# Mutating an antibody Fv against an Lrp/AsnC family regulator

The target was an Lrp/AsnC family transcriptional regulator from Halobacteria.

Target sequence: MDMANIRLNDADEAILQHLRDGRVTAAFLAKRTDWEREYLTQRLIRLDEHDLVQNLEGVGLYELLDEPVQA

Starting Fv, with heavy and light chains each numbered sequentially: VH: QITLKESGPTLVKPTQTLTLTCTFSGFSLSTTYVEVSWIRQPPGKALEWLASIDYRGGSYNNPSLKSRLTVTKDTSKNQVVLTMTNMDPVDTATYYCARDSLKSRGREEHVVWGQGTLVTVSS VL: DIQMTQSPSSLSTSVGDRVTITCRASQGISDELAWYQQKPGKAPKLLIYAASNLHSGVASRFSGSGSGTDFTFTISSLQPEDVATYFCQQDFSYPLTFGQGTKLEIK

Computed backbone of the complex, before any changes:
Amino acid sequence: MDMANIRLNDADEAILQHLRDGRVTAAFLAKRTDWEREYLTQRLIRLDEHDLVQNLEGVGLYELLDEPVQA
Amino acid sequence: QITLKESGPTLVKPTQTLTLTCTFSGFSLSTTYVEVSWIRQPPGKALEWLASIDYRGGSYNNPSLKSRLTVTKDTSKNQVVLTMTNMDPVDTATYYCARDSLKSRGREEHVVWGQGTLVTVSS
Amino acid sequence: DIQMTQSPSSLSTSVGDRVTITCRASQGISDELAWYQQKPGKAPKLLIYAASNLHSGVASRFSGSGSGTDFTFTISSLQPEDVATYFCQQDFSYPLTFGQGTKLEIK
């Protein structure tokens, strides 16, 4: 599996920070951050496509799979 | 207004080590979610990314050049430094630094490039 | 590594014509693609970020579209000052990569 070093923005870092504490939904993150739910959903889908997070049962509940490597 | 200026030697000999400094004005390198990149362009050819260093001090090097590159920053001097070892004539290029914001919102997401400095590698 | 394939490599056309340049990524990069203009001896100038957003101060005749792997840059009506090399860049993942450029000239 090619684990490319994807470039992360501040929203992505906030999402990953919350995921270190447990599973999240976009709605949950919208209550805890300054980003809109729709934007957080787009970032979660992107993180899932790159195997950093997983959408459990396809219902929008996400858990952390792997963290990006910083050099 | 944010500006970047590359400085260093313009002529180096093969096998020598190149050291280039990028100095920032109008912006603090300690700002969160900032990334500085070094990019080069051989005459008449495509741009090639060399290395980046982010606001946390994380560095990322082009794998094709990994062992030759070191990028560091000194936030008190508002400078980022690129060191490239074992220079060869094929490394002749204009070297740029560029600053990018990793924030998802606001107009501060502008990429700003330095003017570039031509480095010629010749015996 | 994500390869950016840009076409055409050069283009010669007339003032007032519509210009279209394409860029294809070897894998999905969402909308994380920028378009740059570069004139000889100058640093690249950002025109479009996030595939379709016009950078501040850039003329409205420039536009971009696409997501995933296929992206298009358009100049709606070519002006004499638009003679330059244009290239795309993905900023999705490391290594950051650039298209090889399209040299635009006026007949």

Nothing here was measured: the structures were predicted, and every outcome was inferred from them.

Mutant 1. Light D91L, in CDR-L3, ranked higher than the starting design and became the baseline. The aspartate had formed a salt bridge with target Arg7, whereas leucine packed against that arginine and kept the backbone hydrogen bond to it. Light Leu96 also met Arg7, while contacts from heavy Tyr33 to target Glu13 and from light Glu32 to target Arg46 were lost. Since heavy Glu35 and Asp100 already paired with the arginine, a third acid may have cost more to bury than it returned.

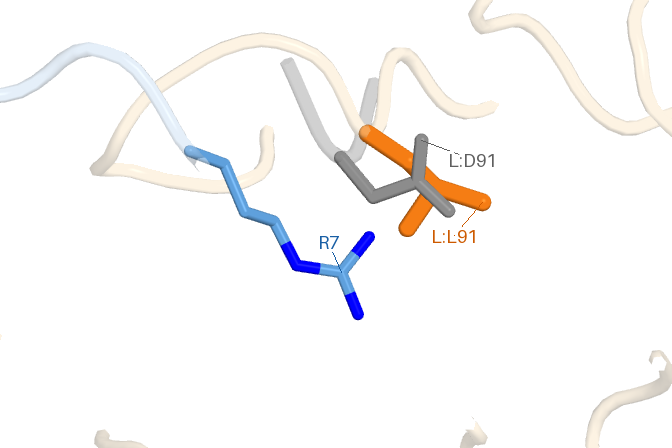
Light D91L beside target Arg7, with the old side chain in gray, the new one in orange and the target residue in blue. Each close-up shows one of several predicted models, with close polar atoms joined by dashes; the text counts only contacts that most of the models share.

Mutant 2. Light G28A, in CDR-L1, ranked about level with the baseline and was not kept. Glycine had only grazed target His50, and alanine made no consistent contact, so the added methyl group apparently had little to act on.

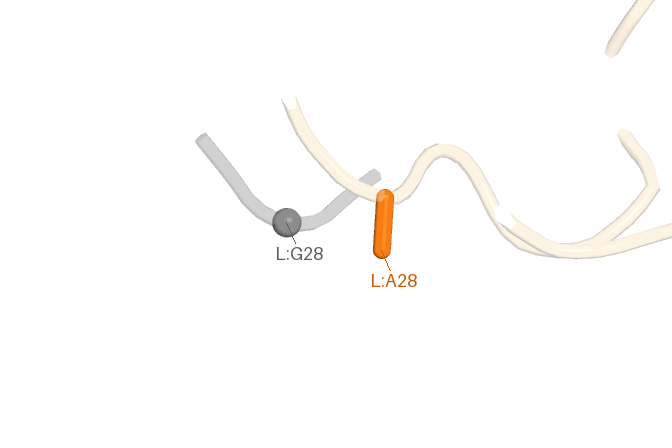
Light G28A, with no target residue near enough to be drawn.

Mutant 3. With light G28Y, the ranking again hardly moved. Tyrosine reached far enough to rest against target Glu49, and light Tyr94 picked up a contact with target Ile6. Extra packing at this edge of the interface seemed to count for little, and glycine stayed.

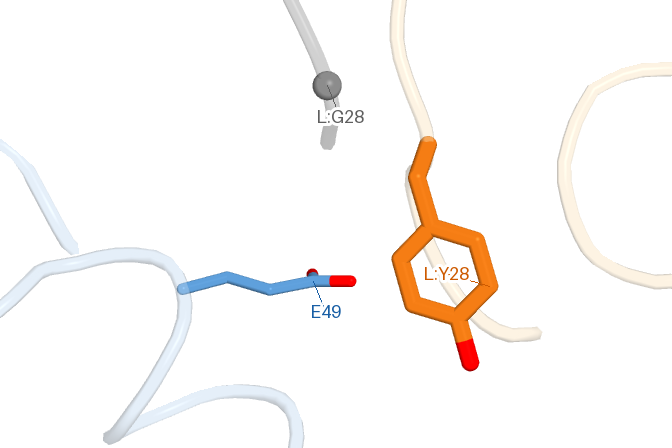
Light G28Y shown with target Glu49.

Mutant 4. Heavy Y33N, in CDR-H1, ranked neither higher nor lower and was set aside. Tyrosine had lain against target Asp10, while the shorter asparagine found no regular partner. The salt bridge from heavy Arg56 to target Glu13 disappeared, as did the backbone hydrogen bond between light Tyr94 and target Asn5. New packing of heavy Tyr55 against target Glu13 may have offset these losses.

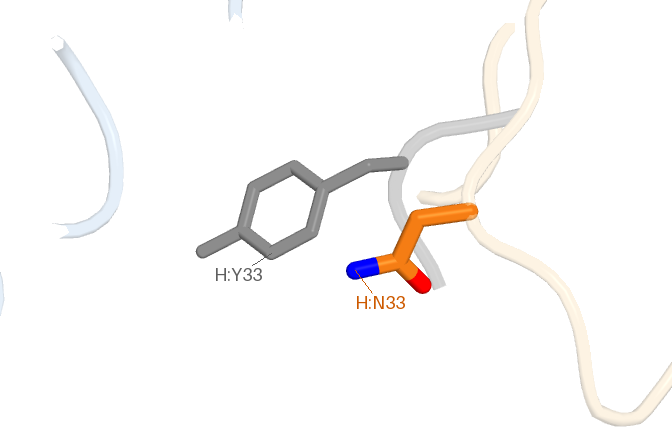
Heavy Y33N, with the old binder laid onto the new pose and no target residue close enough to draw.

Mutant 5. Heavy D100T, in CDR-H3, left the ranking much as it was. The salt bridge to target Arg7 gave way to a glancing contact. Light Phe92 also left target His50, and light Tyr94 lost its backbone bond to target Asn5. New hydrogen bonds, from the heavy Ser101 backbone to target Arg7 and from light Glu32 to target Asn9, perhaps compensated. The baseline kept its aspartate.

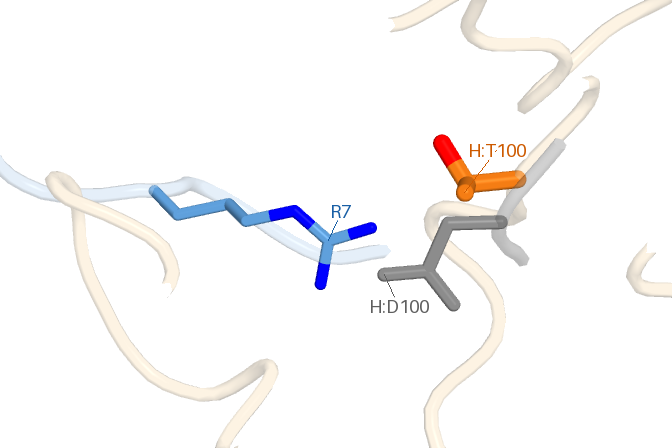
Heavy D100T next to target Arg7.

Mutant 6. Heavy E35R, in CDR-H1, ranked far lower and was discarded. Glutamate had formed a salt bridge with target Arg7, but the mutant could not be placed reliably on the target, so its contacts were unknown. A likely explanation was that the longer, positively charged side chain repelled and crowded the arginine that glutamate had attracted.

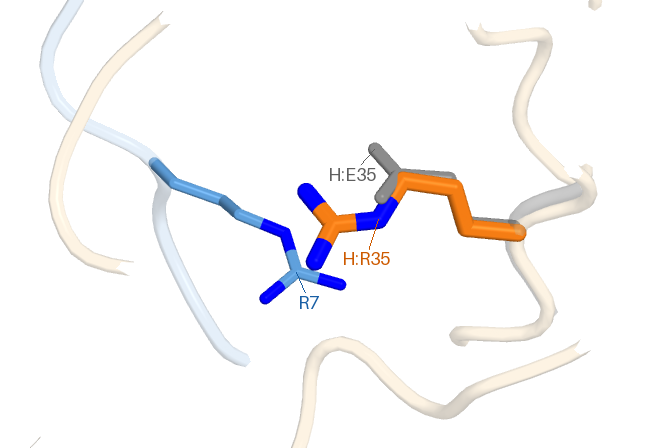
Heavy E35R laid onto the earlier design's pose, with target Arg7.

Mutant 7. Light S30D, in CDR-L1, ranked higher and joined light D91L in the baseline. Serine had scarcely reached target Arg46, whereas aspartate packed against it and formed a salt bridge, despite the nearby negative charge of target Glu49. Light Glu32 regained its own bridge to the same arginine, and heavy Arg105 gained contacts with target Trp35 and the backbone of target Asp34. Closer engagement of the target's basic helix plausibly accounted for the gain.

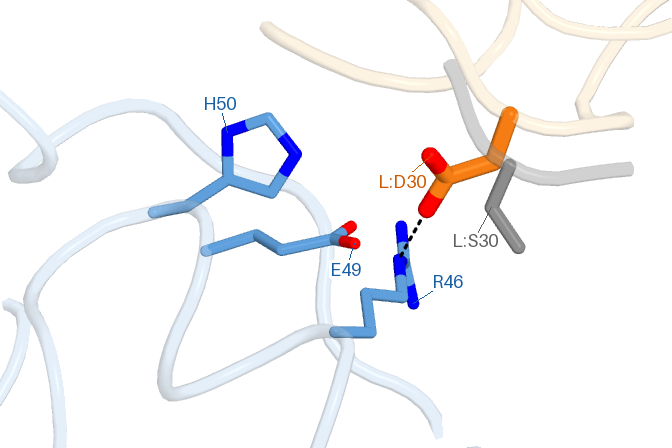
Light S30D among target Arg46, Glu49 and His50.

Mutant 8. Heavy D100E ranked lower than the new baseline and was dropped. Both acids formed a salt bridge with target Arg7, so the contacts did not explain the result. Since threonine had been tolerated here, the extra length of glutamate may have mattered more than its conserved charge.

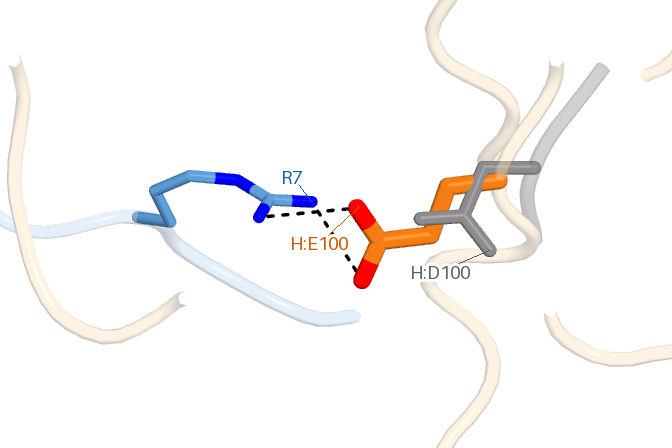
Heavy D100E shown with target Arg7.

Mutant 9. The mutant carrying light F92D, in CDR-L3, ranked higher and became the baseline. Phenylalanine had packed against target Ile6, Arg46 and His50. Aspartate preserved the backbone pairing with target Arg7, added a salt bridge and a backbone hydrogen bond to target Arg46, and hydrogen-bonded to target His50. Light Asp31 gained a hydrogen bond to target Gln42, although light Glu32 gave up its bridge to target Arg46. This polar patch appeared to suit a carboxylate better than an aromatic ring.

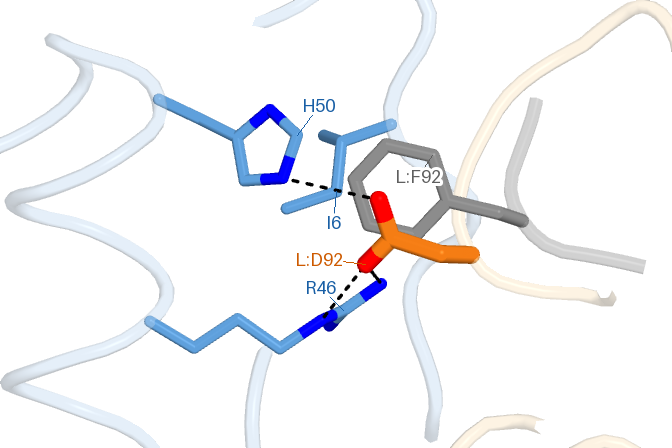
Light F92D with target Ile6, Arg46 and His50.

Mutant 10. Heavy S59N, in CDR-H2, made no real difference to the ranking and was not carried forward. Serine had no lasting contact with the target, and asparagine merely brushed target Gln70, probably too lightly to matter.

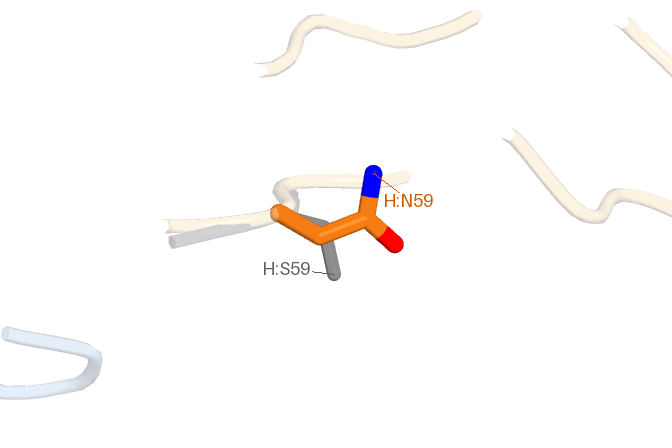
Heavy S59N, with no target residue within drawing distance.

Mutant 11. Heavy L102S, in CDR-H3, ranked lower, so leucine stayed. Leucine had packed against target Arg7 while its backbone hydrogen-bonded to that of target Asp10. Serine lost both interactions and lay against target Asn9 instead, and light Tyr94 stopped packing against target Asn5. A small polar side chain probably could not cover the arginine as leucine had.

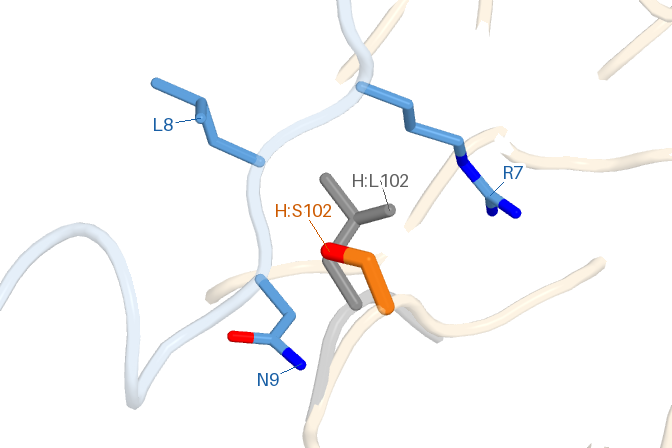
Heavy L102S alongside target Arg7, Leu8 and Asn9.

Mutant 12. For light S93A, in CDR-L3, the ranking was essentially unchanged. Serine and alanine both made only faint contact with target Asn5, Ile6, Arg7 and His50, which suggested that the hydroxyl contributed little. The baseline retained serine.

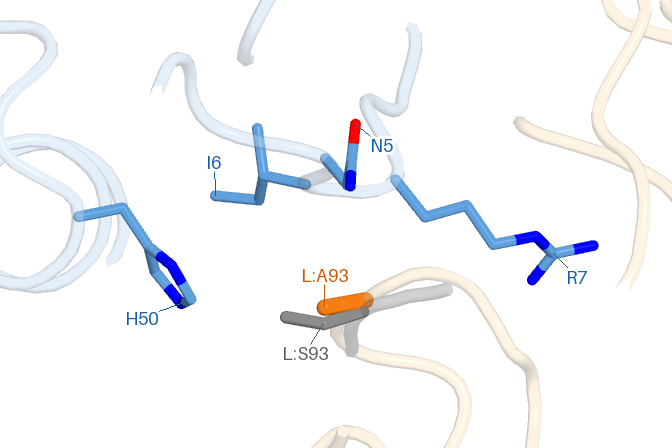
Light S93A with target Asn5, Ile6, Arg7 and His50.

Mutant 13. Heavy S104K, in CDR-H3, gave a lower-ranking mutant and was rejected. Serine had hydrogen-bonded to target Asp10 and Trp35 and packed against target Tyr39. Lysine kept a backbone bond to the aspartate and lay against both rings, but the side-chain hydrogen bonds were gone. Light Asp30, Asp31 and Asp92 also lost contacts with target Arg46, Gln42 and His50, respectively. The site seemed to favor a compact hydroxyl over a long cation, even with an acid nearby.

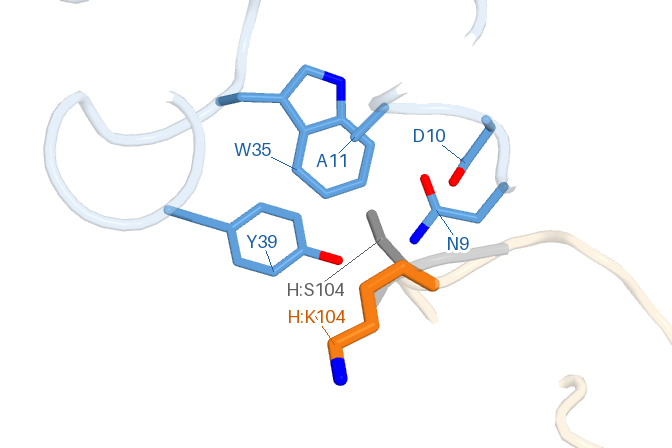
Heavy S104K amid target Asn9, Asp10, Ala11, Trp35 and Tyr39.

Mutant 14. Light S93E ranked on a par with the baseline and was not adopted. Where serine had only skimmed the surface, glutamate packed against target Asn5 and His50 and hydrogen-bonded to the histidine. The cost of ordering and desolvating a flexible, charged side chain may have canceled the benefit.

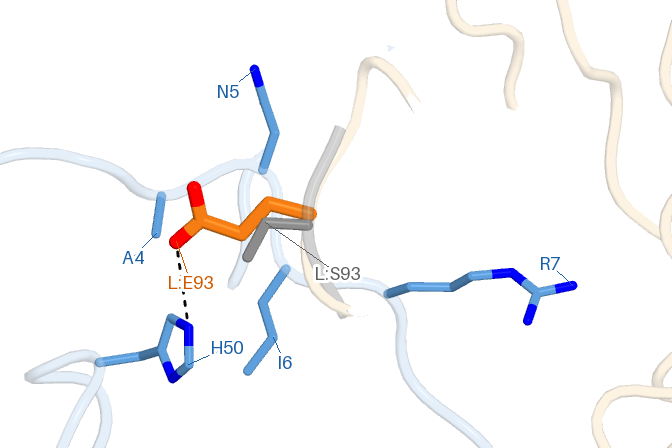
Light S93E near target Ala4, Asn5, Ile6, Arg7 and His50.

Mutant 15. After heavy G58S, in CDR-H2, the ranking held steady and the baseline stood. Glycine had made marginal contact with target Gln70 and Ala71, and serine made none that persisted. As with heavy S59N, this end of the target sequence appeared to matter little.

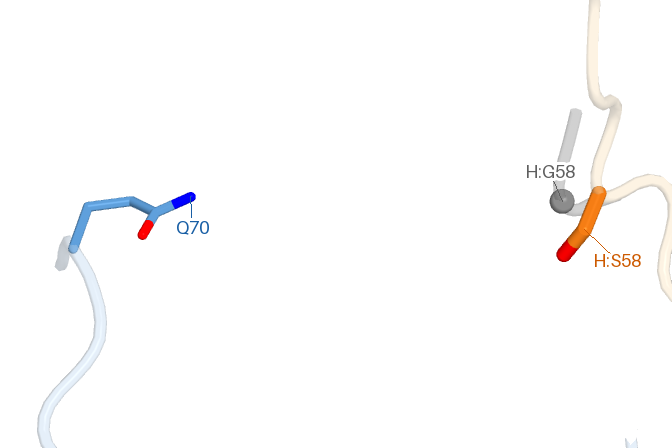
Heavy G58S shown with target Gln70.

Mutant 16. Light L91R ranked about the same as the baseline, which kept leucine. By this stage leucine only grazed target Arg7, and arginine put a like charge beside it. Heavy Arg107 gained a salt bridge to target Asp10 and packing against target Trp35, while heavy Arg105 shifted from target Asp34 and Trp35 to Tyr39. Light Asp92 lost its bond to target His50. The CDR-H3 rearrangement may have offset the repulsion, and the result hinted that light D91L had helped mainly by removing an acid.

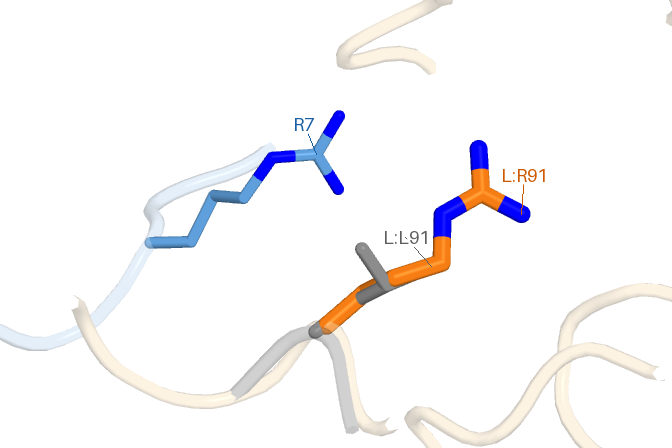
Light L91R beside target Arg7.

Mutant 17. Light D30H produced no clear change in rank and was not kept. In this baseline, the aspartate hydrogen-bonded to target Gln42 and packed against target Arg46, without its earlier salt bridge. Histidine packed against both, while light Asp31 lost its bond to the glutamine. With light Asp92 now pairing with that arginine, reaching the helix may have mattered more here than carrying a charge.

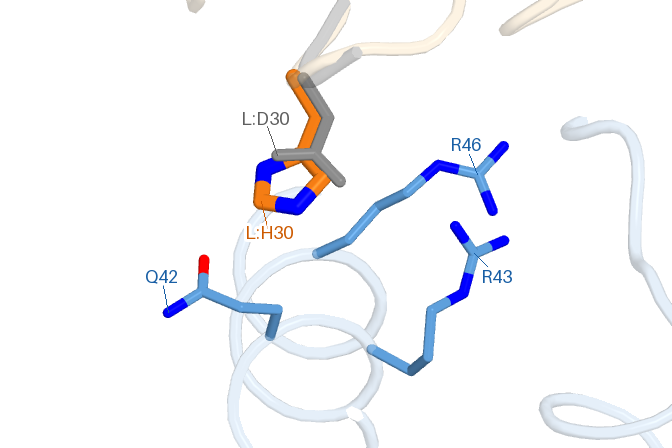
Light D30H with target Gln42, Arg43 and Arg46.

Mutant 18. Heavy L102F ranked level with the baseline, and leucine was retained. Phenylalanine lost the backbone bond to target Asp10 but still covered target Arg7 and extended over Leu8 and Asn9. Heavy Tyr33 gained contacts with target Asn9 and Glu13, light Asp30 bridged to target Arg43, and light Leu96 left target Arg7. Serine had lost the same backbone bond and ranked lower, which pointed to hydrophobic bulk as the more important feature.

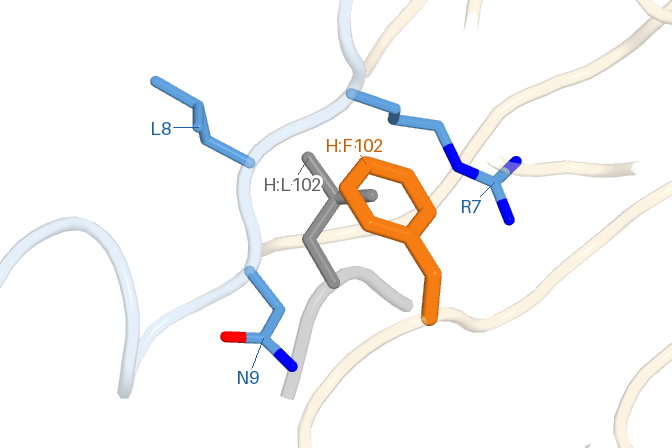
Heavy L102F alongside target Arg7, Leu8 and Asn9.

The best design overall was mutant 9, carrying light S30D/D91L/F92D with an unchanged heavy chain. It ranked far higher than the starting design, and its interface was predicted with moderate confidence.

Final sequence: VH: QITLKESGPTLVKPTQTLTLTCTFSGFSLSTTYVEVSWIRQPPGKALEWLASIDYRGGSYNNPSLKSRLTVTKDTSKNQVVLTMTNMDPVDTATYYCARDSLKSRGREEHVVWGQGTLVTVSS VL: DIQMTQSPSSLSTSVGDRVTITCRASQGIDDELAWYQQKPGKAPKLLIYAASNLHSGVASRFSGSGSGTDFTFTISSLQPEDVATYFCQQLDSYPLTFGQGTKLEIK

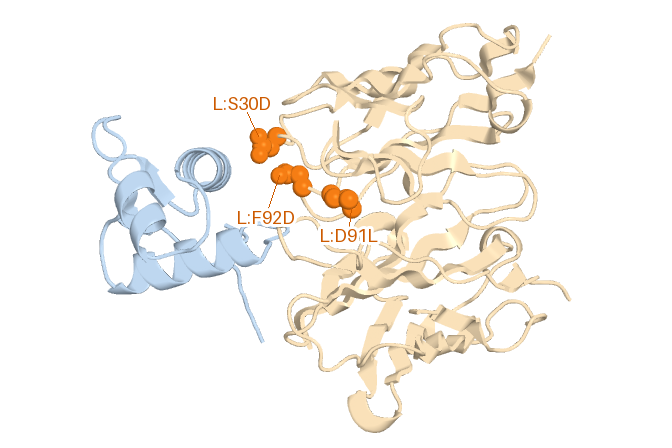
The whole final complex, with the target in pale blue, the binder in pale orange and the side chains of light S30D/D91L/F92D as orange spheres.

Taken together, the predictions favored a binder built around target Arg7. That residue was best served by an acid at heavy position 35, a bulky hydrophobic side chain at heavy 102 and a short one, aspartate or threonine, at heavy 100. Leucine was preferred to a further acid at light 91, while the backbones of light 92 and 94 held the same target loop.

On the target helix bearing Gln42, Arg43, Arg46 and His50, the predictions favored aspartate at light 92 and a side chain able to reach the helix, aspartate or histidine, at light 30. Beside target Asp10 and Trp35, they favored a small, hydrogen-bonding serine at heavy 104.

The changes to avoid for predicted binding were reversing the charge at heavy 35, lengthening the acid at heavy 100, shrinking heavy 102 to serine and placing lysine at heavy 104. Light 28 and 93 and heavy 33, 58 and 59 tolerated the mutations tried but offered no gain, even where new contacts formed.